Shaping a minibinder against a bacterial dUTPase

The surface this binder covers is a stretch of beta strands and neighbouring loops, with leucine, methionine and tyrosine side chains bordered by charged residues. It belongs to deoxyuridine 5'-triphosphate nucleotidohydrolase (dUTPase) from Pseudomonadota. The 93-residue minibinder meets it mainly through helices 3 and 5. Every structure and binding effect described here is computed, not measured.

Target sequence: MKLDLKILDARMRDYLPKYATTGSAGLDLRACLDAPVTLKPGDTALVPTGLAIHLADPGYAALILPRSGLGHKHGIVLGNLVGLIDSDYQGELMISTWNRGQTEFVLNPFERLAQLVIVPVVQATFNIVGDFAQSDRGAGGFGSTGRH

Starting binder: ELRPEDVARLSLDELLAEVRRILEEEERLGISGEYSFFTPLRDVLRQFGAGVSPDADLDEVAAAAARFFADYESMGRQFLQIFLRERDRRRAQ

Predicted starting complex, target first:
Amino acid sequence: MKLDLKILDARMRDYLPKYATTGSAGLDLRACLDAPVTLKPGDTALVPTGLAIHLADPGYAALILPRSGLGHKHGIVLGNLVGLIDSDYQGELMISTWNRGQTEFVLNPFERLAQLVIVPVVQATFNIVGDFAQSDRGAGGFGSTGRH
Amino acid sequence: ELRPEDVARLSLDELLAEVRRILEEEERLGISGEYSFFTPLRDVLRQFGAGVSPDADLDEVAAAAARFFADYESMGRQFLQIFLRERDRRRAQ
């Protein structure tokens, strides 16, 4: 799909998000900083990306996700766990960065910090019912047996 | 004038008073657009689920900021610090 991208900080022209491989699900998001930021254990930092997107189509949303290497080895995750970006959001993408680890972490300008994933979504309307329709997997217990 | 390095020492009440003061000053001076305080404040509140309409006015954004930053004080300070640093960078150019 084609995604509108607005560059809010001109420095980001050299650091535009891209997929690392043809099979990558996420675009790299980088820290648009003037200087390194030190995160002590337990700190959260609000980190600008210098970029905005506009999905426009309510059939899609964007997710801001941690990078697995930073989360596993360094304890660097997101303060809001997963960022959800609505299709009508046009503001700067901000990364709430949380050091859940036990050592200081230094975040340098333009380092990859998170990833952006575009997902199809649907909006629901409710049909209020008294009961659910019976199904093959209805109220079956743990370890229900398959028929195949 | 409040400097970015002074933001960390603000109490919550001082932080919220400064947020409102800047919004009211901008309205009085007719400052708007992407380099205003209002637009990025509304946007960050929307991104993080503070229940702010894209059409919200100054009073709605100020009230939402007060409620949201009361629960997330560090984000409020960091947002103000980011804004002040960006403003200072533009003035130096």

Each mutant is built on the running best, which at first is the starting binder.

Which way does binding move on changing isoleucine 82 to arginine and arginine 89 to glutamate? Both sit in helix 5, where Ile82 rests on target Leu46, and Arg89 pairs with target Asp9 while lying near target Arg11. Predicted binding deteriorates sharply, and no reliable pose emerges. Putting a charge against leucine and reversing one in a salt bridge could each be costly, but their effects cannot be separated.

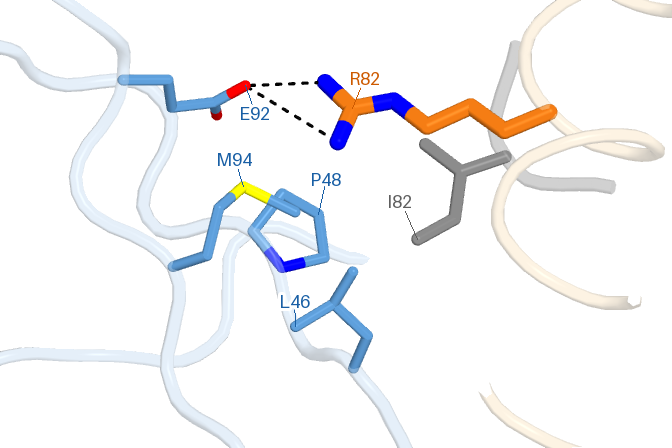
Isoleucine 82 to arginine near target Leu46, Pro48, Glu92 and Met94, with the old side chain gray, the new one orange and target residues blue. Throughout, dashed lines are the polar contacts of just the one model drawn; a bond that most other predictions lack is treated as absent in the text.

Does changing aspartate 43 to leucine and methionine 75 to valine leave binding unchanged? Asp43, in helix 3, lies against target Tyr89 and Gly91 and hydrogen bonds through its backbone to that tyrosine. Met75, in helix 5, grazes target Leu46 and Ser96. No, computed binding drops steeply, leaving the binder's placement uncertain. Losing the more engaged Asp43 may matter more, though either mutation could contribute.

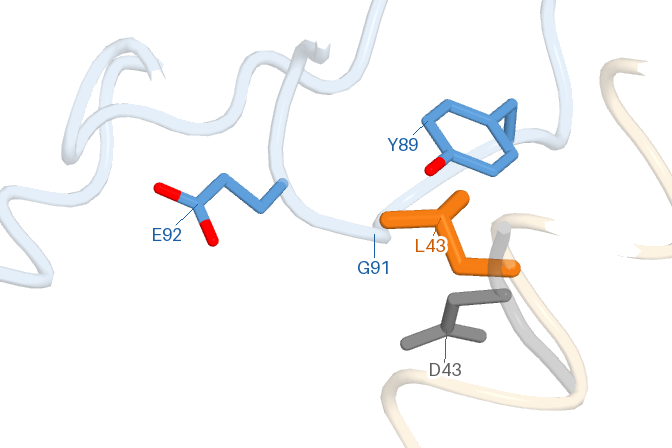
Aspartate 43 to leucine, overlaid on the earlier pose beside target Tyr89, Gly91 and Glu92.

Does binding get worse or better with aspartate 43 to asparagine? The residue facing target Tyr89 and Gly91 keeps its size and loses its charge. Worse, the prediction says. Asn43 retains both contacts and the backbone hydrogen bond, so these do not explain the loss. The negative charge itself may be useful.

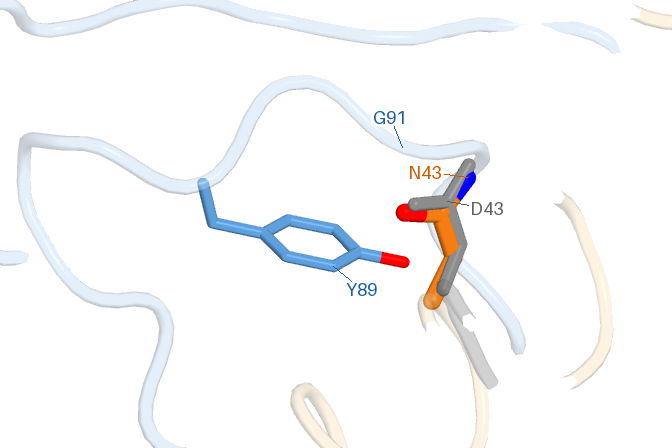
Aspartate 43 to asparagine beside target Tyr89 and Gly91.

Is aspartate 43 to serine, which shortens the side chain against target Tyr89 and Gly91, an upgrade over the running best? No, it is a large predicted downgrade, with no dependable pose. Serine gives up both the charge and some of the bulk, which may be why it fares worse than asparagine.

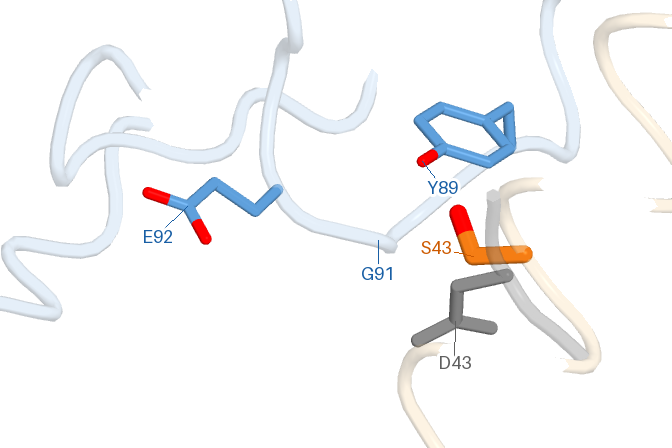
Aspartate 43 to serine, overlaid on the earlier pose near target Tyr89, Gly91 and Glu92.

In which direction do phenylalanine 48 to leucine and isoleucine 82 to methionine take binding? Phe48, in helix 3, spans target Leu46, Asn80, Met94 and Ser96, and Ile82 meets the same leucine. Modelled binding deteriorates greatly, and the binder finds no convincing position. Both replacements are hydrophobic, which suggests that shape also matters at one or both sites.

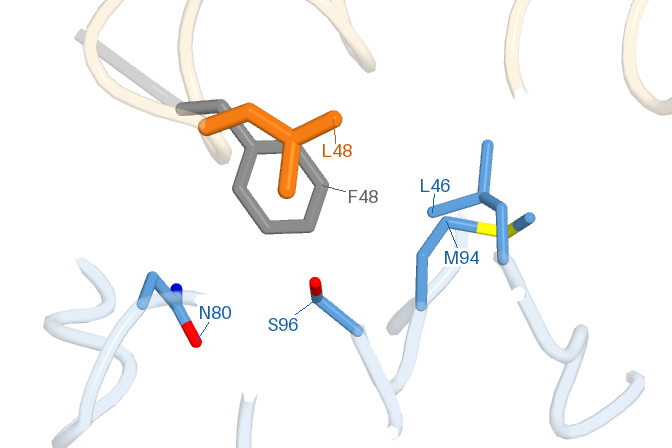
Phenylalanine 48 to leucine among target Leu46, Asn80, Met94 and Ser96.

Is binding the same after changing aspartate 43 to glycine and arginine 46 to glutamine? Both helix 3 residues touch target Tyr89, and Arg46 forms a salt bridge with target Asp88. No, predicted binding goes down. Gly43 only brushes the tyrosine, and Gln46 hydrogen bonds to target Asp86. The pose shifts, bringing binder Glu34 and Tyr35 onto target Leu8 while binder Gln47 loses its packing against target Ile85, Tyr89 and Met94. The new contacts apparently do not repay that loss.

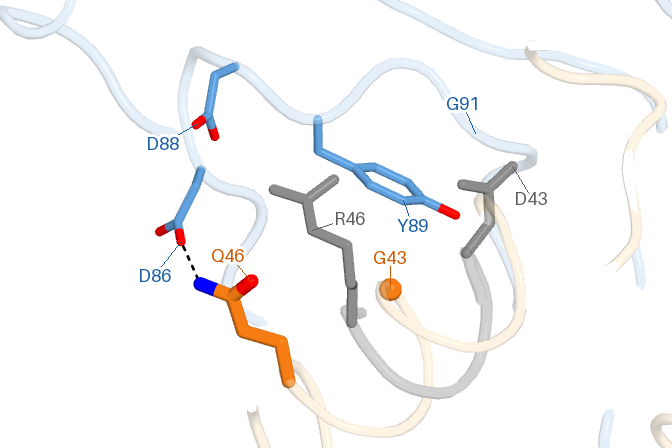
Aspartate 43 to glycine and arginine 46 to glutamine, with target Asp86, Asp88, Tyr89 and Gly91.

Is binding better or worse with glutamine 78 to serine? From helix 5, Gln78 hydrogen bonds to the backbone of target Thr44 and Leu46 and lies against target Ala45 and Leu46. Most likely neither, by the prediction, so the running best stays. Ser78 keeps all of these except the bond to Thr44, a residue that binder Ser74 now touches, perhaps in compensation. Binder Arg46 also loses its packing against target Tyr89.

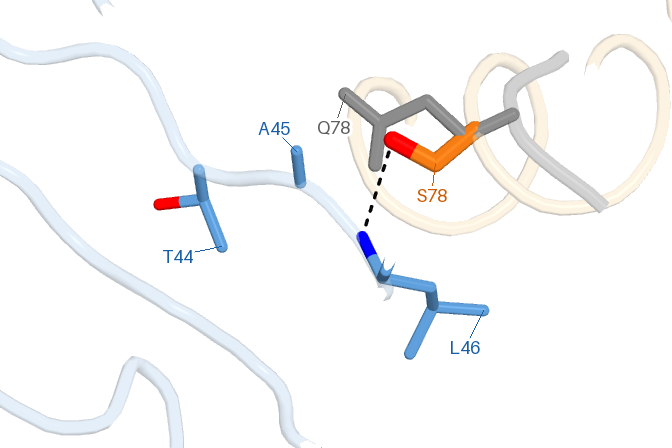
Glutamine 78 to serine alongside target Thr44, Ala45 and Leu46.

Do glutamate 34 to serine and glutamine 47 to tryptophan make an upgrade? Glu34, in a loop, pairs with target Lys6. Gln47, in helix 3, nestles among target Ile85, Tyr89 and Met94 and hydrogen bonds to the methionine's backbone. No, they are a severe computed downgrade, without a trustworthy pose. Tryptophan may not fit where glutamine does, although the lost salt bridge could also count.

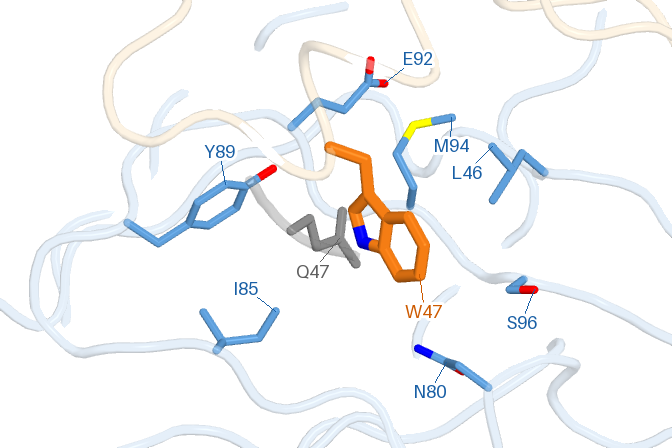
Glutamine 47 to tryptophan amid target residues including Ile85, Tyr89 and Met94.

Which way does binding go with valine 44 to leucine? Val44, in helix 3, only just reaches target Leu46, Tyr89 and Met94. Predicted binding improves, and this mutant becomes the running best. Leu44 settles against target Leu46 and Met94, and binder Ile82 gains contact with target Pro48. The longer side chain probably fills a hydrophobic gap that valine leaves open.

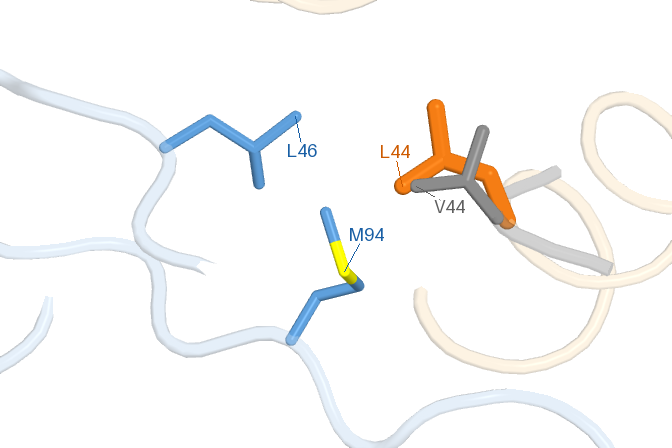
Valine 44 to leucine with target Leu46 and Met94.

With Leu44 carried forward, does aspartate 43 to asparagine leave binding unchanged? Asp43 still sits against target Tyr89 and Gly91. No, computed binding goes down again. Asn43 once more keeps the contacts and the backbone hydrogen bond, strengthening the inference that the charge contributes.

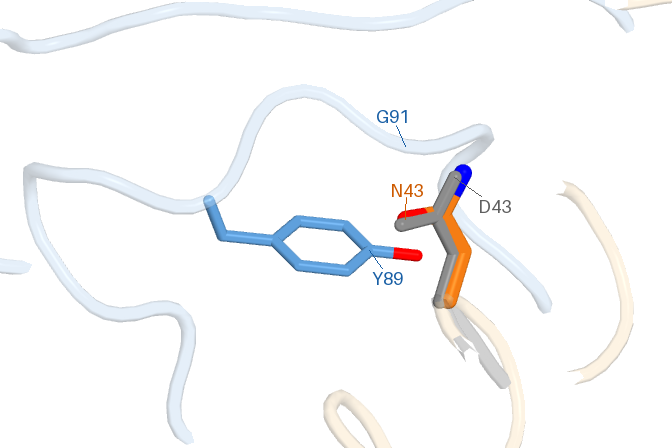
Aspartate 43 to asparagine next to target Tyr89 and Gly91.

Does binding worsen or improve with arginine 46 to lysine and glutamine 47 to valine? Arg46 pairs with target Asp88, while Gln47 contacts target Ile85, Tyr89 and Met94. It is expected to be much worse, and no clear pose is found. Lysine keeps the positive charge, whereas valine's side chain cannot hydrogen bond, making position 47 the likelier but unproven cause.

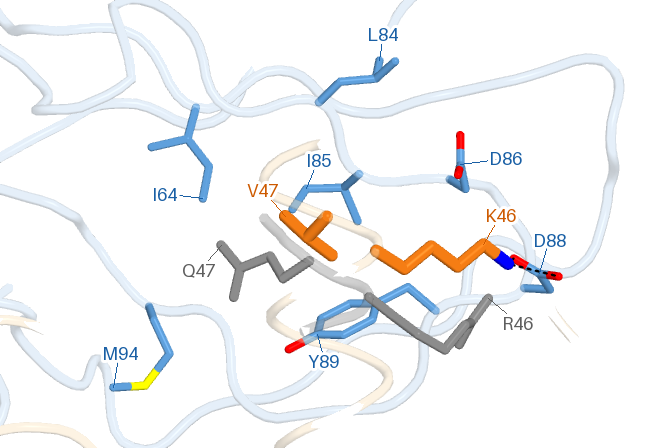
Glutamine 47 to valine and arginine 46 to lysine near target Ile85, Asp88, Tyr89 and Met94.

Is arginine 46 to glutamine, together with glutamate 86 to arginine, an upgrade? Arg46 holds its salt bridge to target Asp88, and Glu86, in helix 5, has no lasting contact in the running best. Yes, it is a large predicted upgrade, and both mutations are carried forward. Gln46 rests on target Tyr89, and Arg86 forms a salt bridge with target Glu92. That new pairing is a plausible source of the gain, but neither mutation is tested alone.

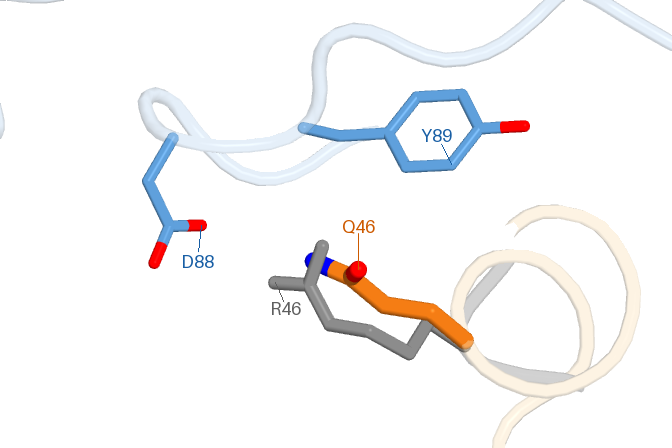
Arginine 46 to glutamine beside target Asp88 and Tyr89.

In what direction, if any, does arginine 77 to lysine move binding? Arg77, in helix 5, has no regular partner on the target. Modelled binding stays about level, and the mutation is not kept. Lys77 finds no partner either, so the interface probably has little to respond to.

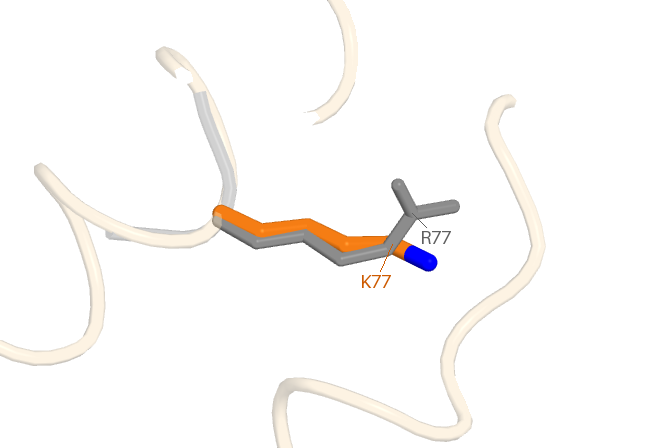
Arginine 77 to lysine, with no target residue near enough to draw.

Does binding hold steady with aspartate 43 to arginine, which reverses the charge beside target Tyr89 and Gly91? No, predicted binding falls. Arg43 touches both residues but loses the backbone hydrogen bond. That loss or the missing negative charge may be responsible.

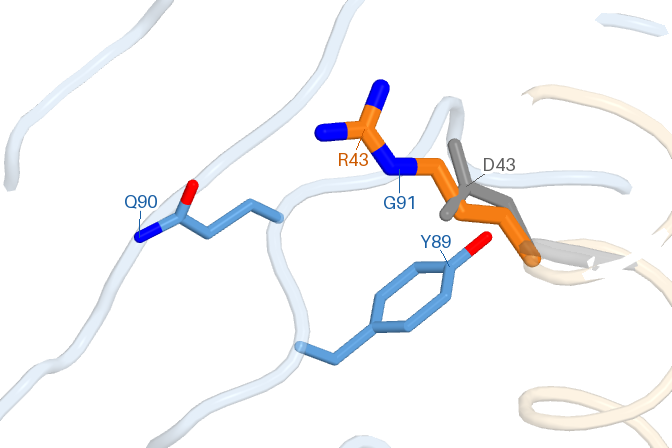
Aspartate 43 to arginine with target Tyr89, Gln90 and Gly91.

Is binding worse or better with aspartate 43 to tyrosine, which puts an aromatic ring where the acid meets target Tyr89 and Gly91? Far worse, as computed. Tyr43 lies against target Ile85 and Tyr89 and hydrogen bonds to the backbone of target Leu84. The binder shifts, gaining contacts with target Lys6 and Leu8 while its Gln46 and Gln47 lose their packing on target Tyr89. The ring seems to fit only at its neighbours' expense.

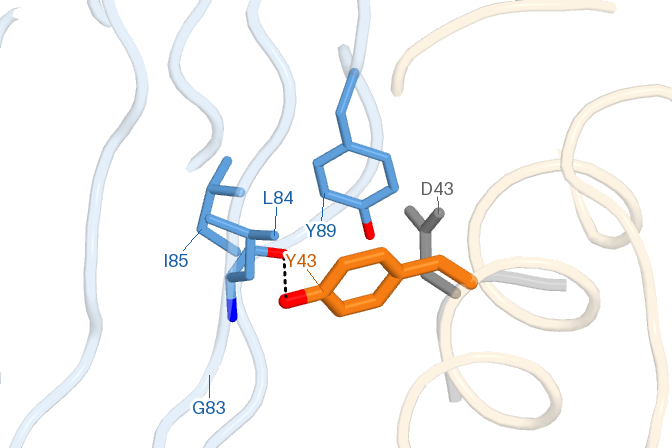
Aspartate 43 to tyrosine near target Gly83, Leu84, Ile85 and Tyr89, with the old binder overlaid on the new pose.

Are glutamine 47 to phenylalanine and phenylalanine 79 to tyrosine an upgrade? Gln47 now hydrogen bonds to target Tyr89 as well as the backbone of target Met94, and Phe79, in helix 5, leans on target Leu46. No, they are a major predicted downgrade. Phe47 touches target Ile85 and Tyr89 but makes neither bond, and Tyr79 scarcely reaches the leucine. Binder Asp43 also loses its backbone bond, and binder Phe48 its contact with target Met94. Extra bulk at either site may unsettle the surrounding fit.

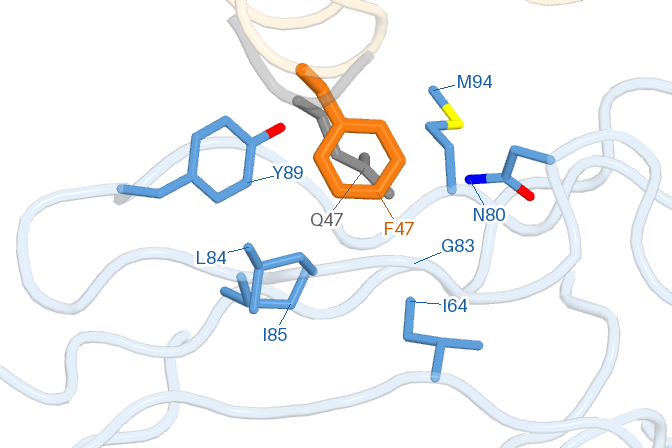
Glutamine 47 to phenylalanine among target residues including Ile85, Tyr89 and Met94.

Which way does binding turn with aspartate 43 to glycine and arginine 86 to glutamine? Asp43 contacts target Tyr89 and Gly91, and Arg86 pairs with target Glu92. Predicted binding deteriorates sharply. Gly43 hardly meets the tyrosine, and Gln86 makes a hydrogen bond in place of the salt bridge. Contacts with target Leu8 reappear, while binder Leu44 leaves target Met94 and binder Gln46 and Gln47 stop packing against target Tyr89. Both helices probably lose some grip.

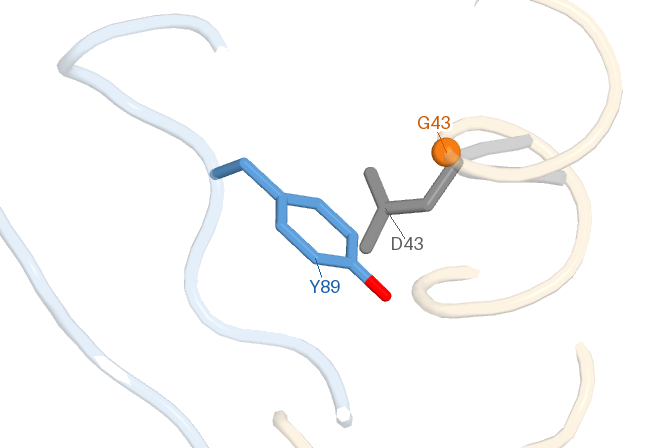
Aspartate 43 to glycine beside target Tyr89, with the old binder overlaid on the new pose.

The best design overall carries valine 44 to leucine, arginine 46 to glutamine and glutamate 86 to arginine. It is predicted to bind far better than the starting binder, with a confidently modelled interface.

Final binder: ELRPEDVARLSLDELLAEVRRILEEEERLGISGEYSFFTPLRDLLQQFGAGVSPDADLDEVAAAAARFFADYESMGRQFLQIFLRRRDRRRAQ

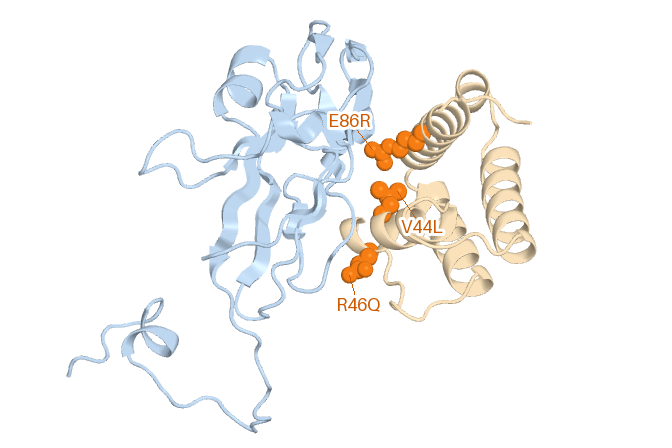
The whole final complex, with the target pale blue, the binder pale orange and the side chains that differ from the start as orange spheres.

The predictions favor a binder that surrounds target Leu46 with hydrophobic side chains: Leu44 and Phe48 from helix 3, both also reaching target Met94, and Met75, Phe79 and Ile82 from helix 5. Around target Tyr89 they favor polar residues, with aspartate at binder position 43 and a hydrogen-bonding glutamine at 47. Glutamine at binder position 46 does well in combination with arginine at 86, which faces target Glu92. The binder tolerates lysine at 77 and serine at 78.

The predictions argue most clearly against replacing binder Asp43, even with asparagine. They also discourage hydrophobic or aromatic replacements for binder Gln47 and changes to binder Phe48 and Ile82, although that evidence comes only from paired mutations.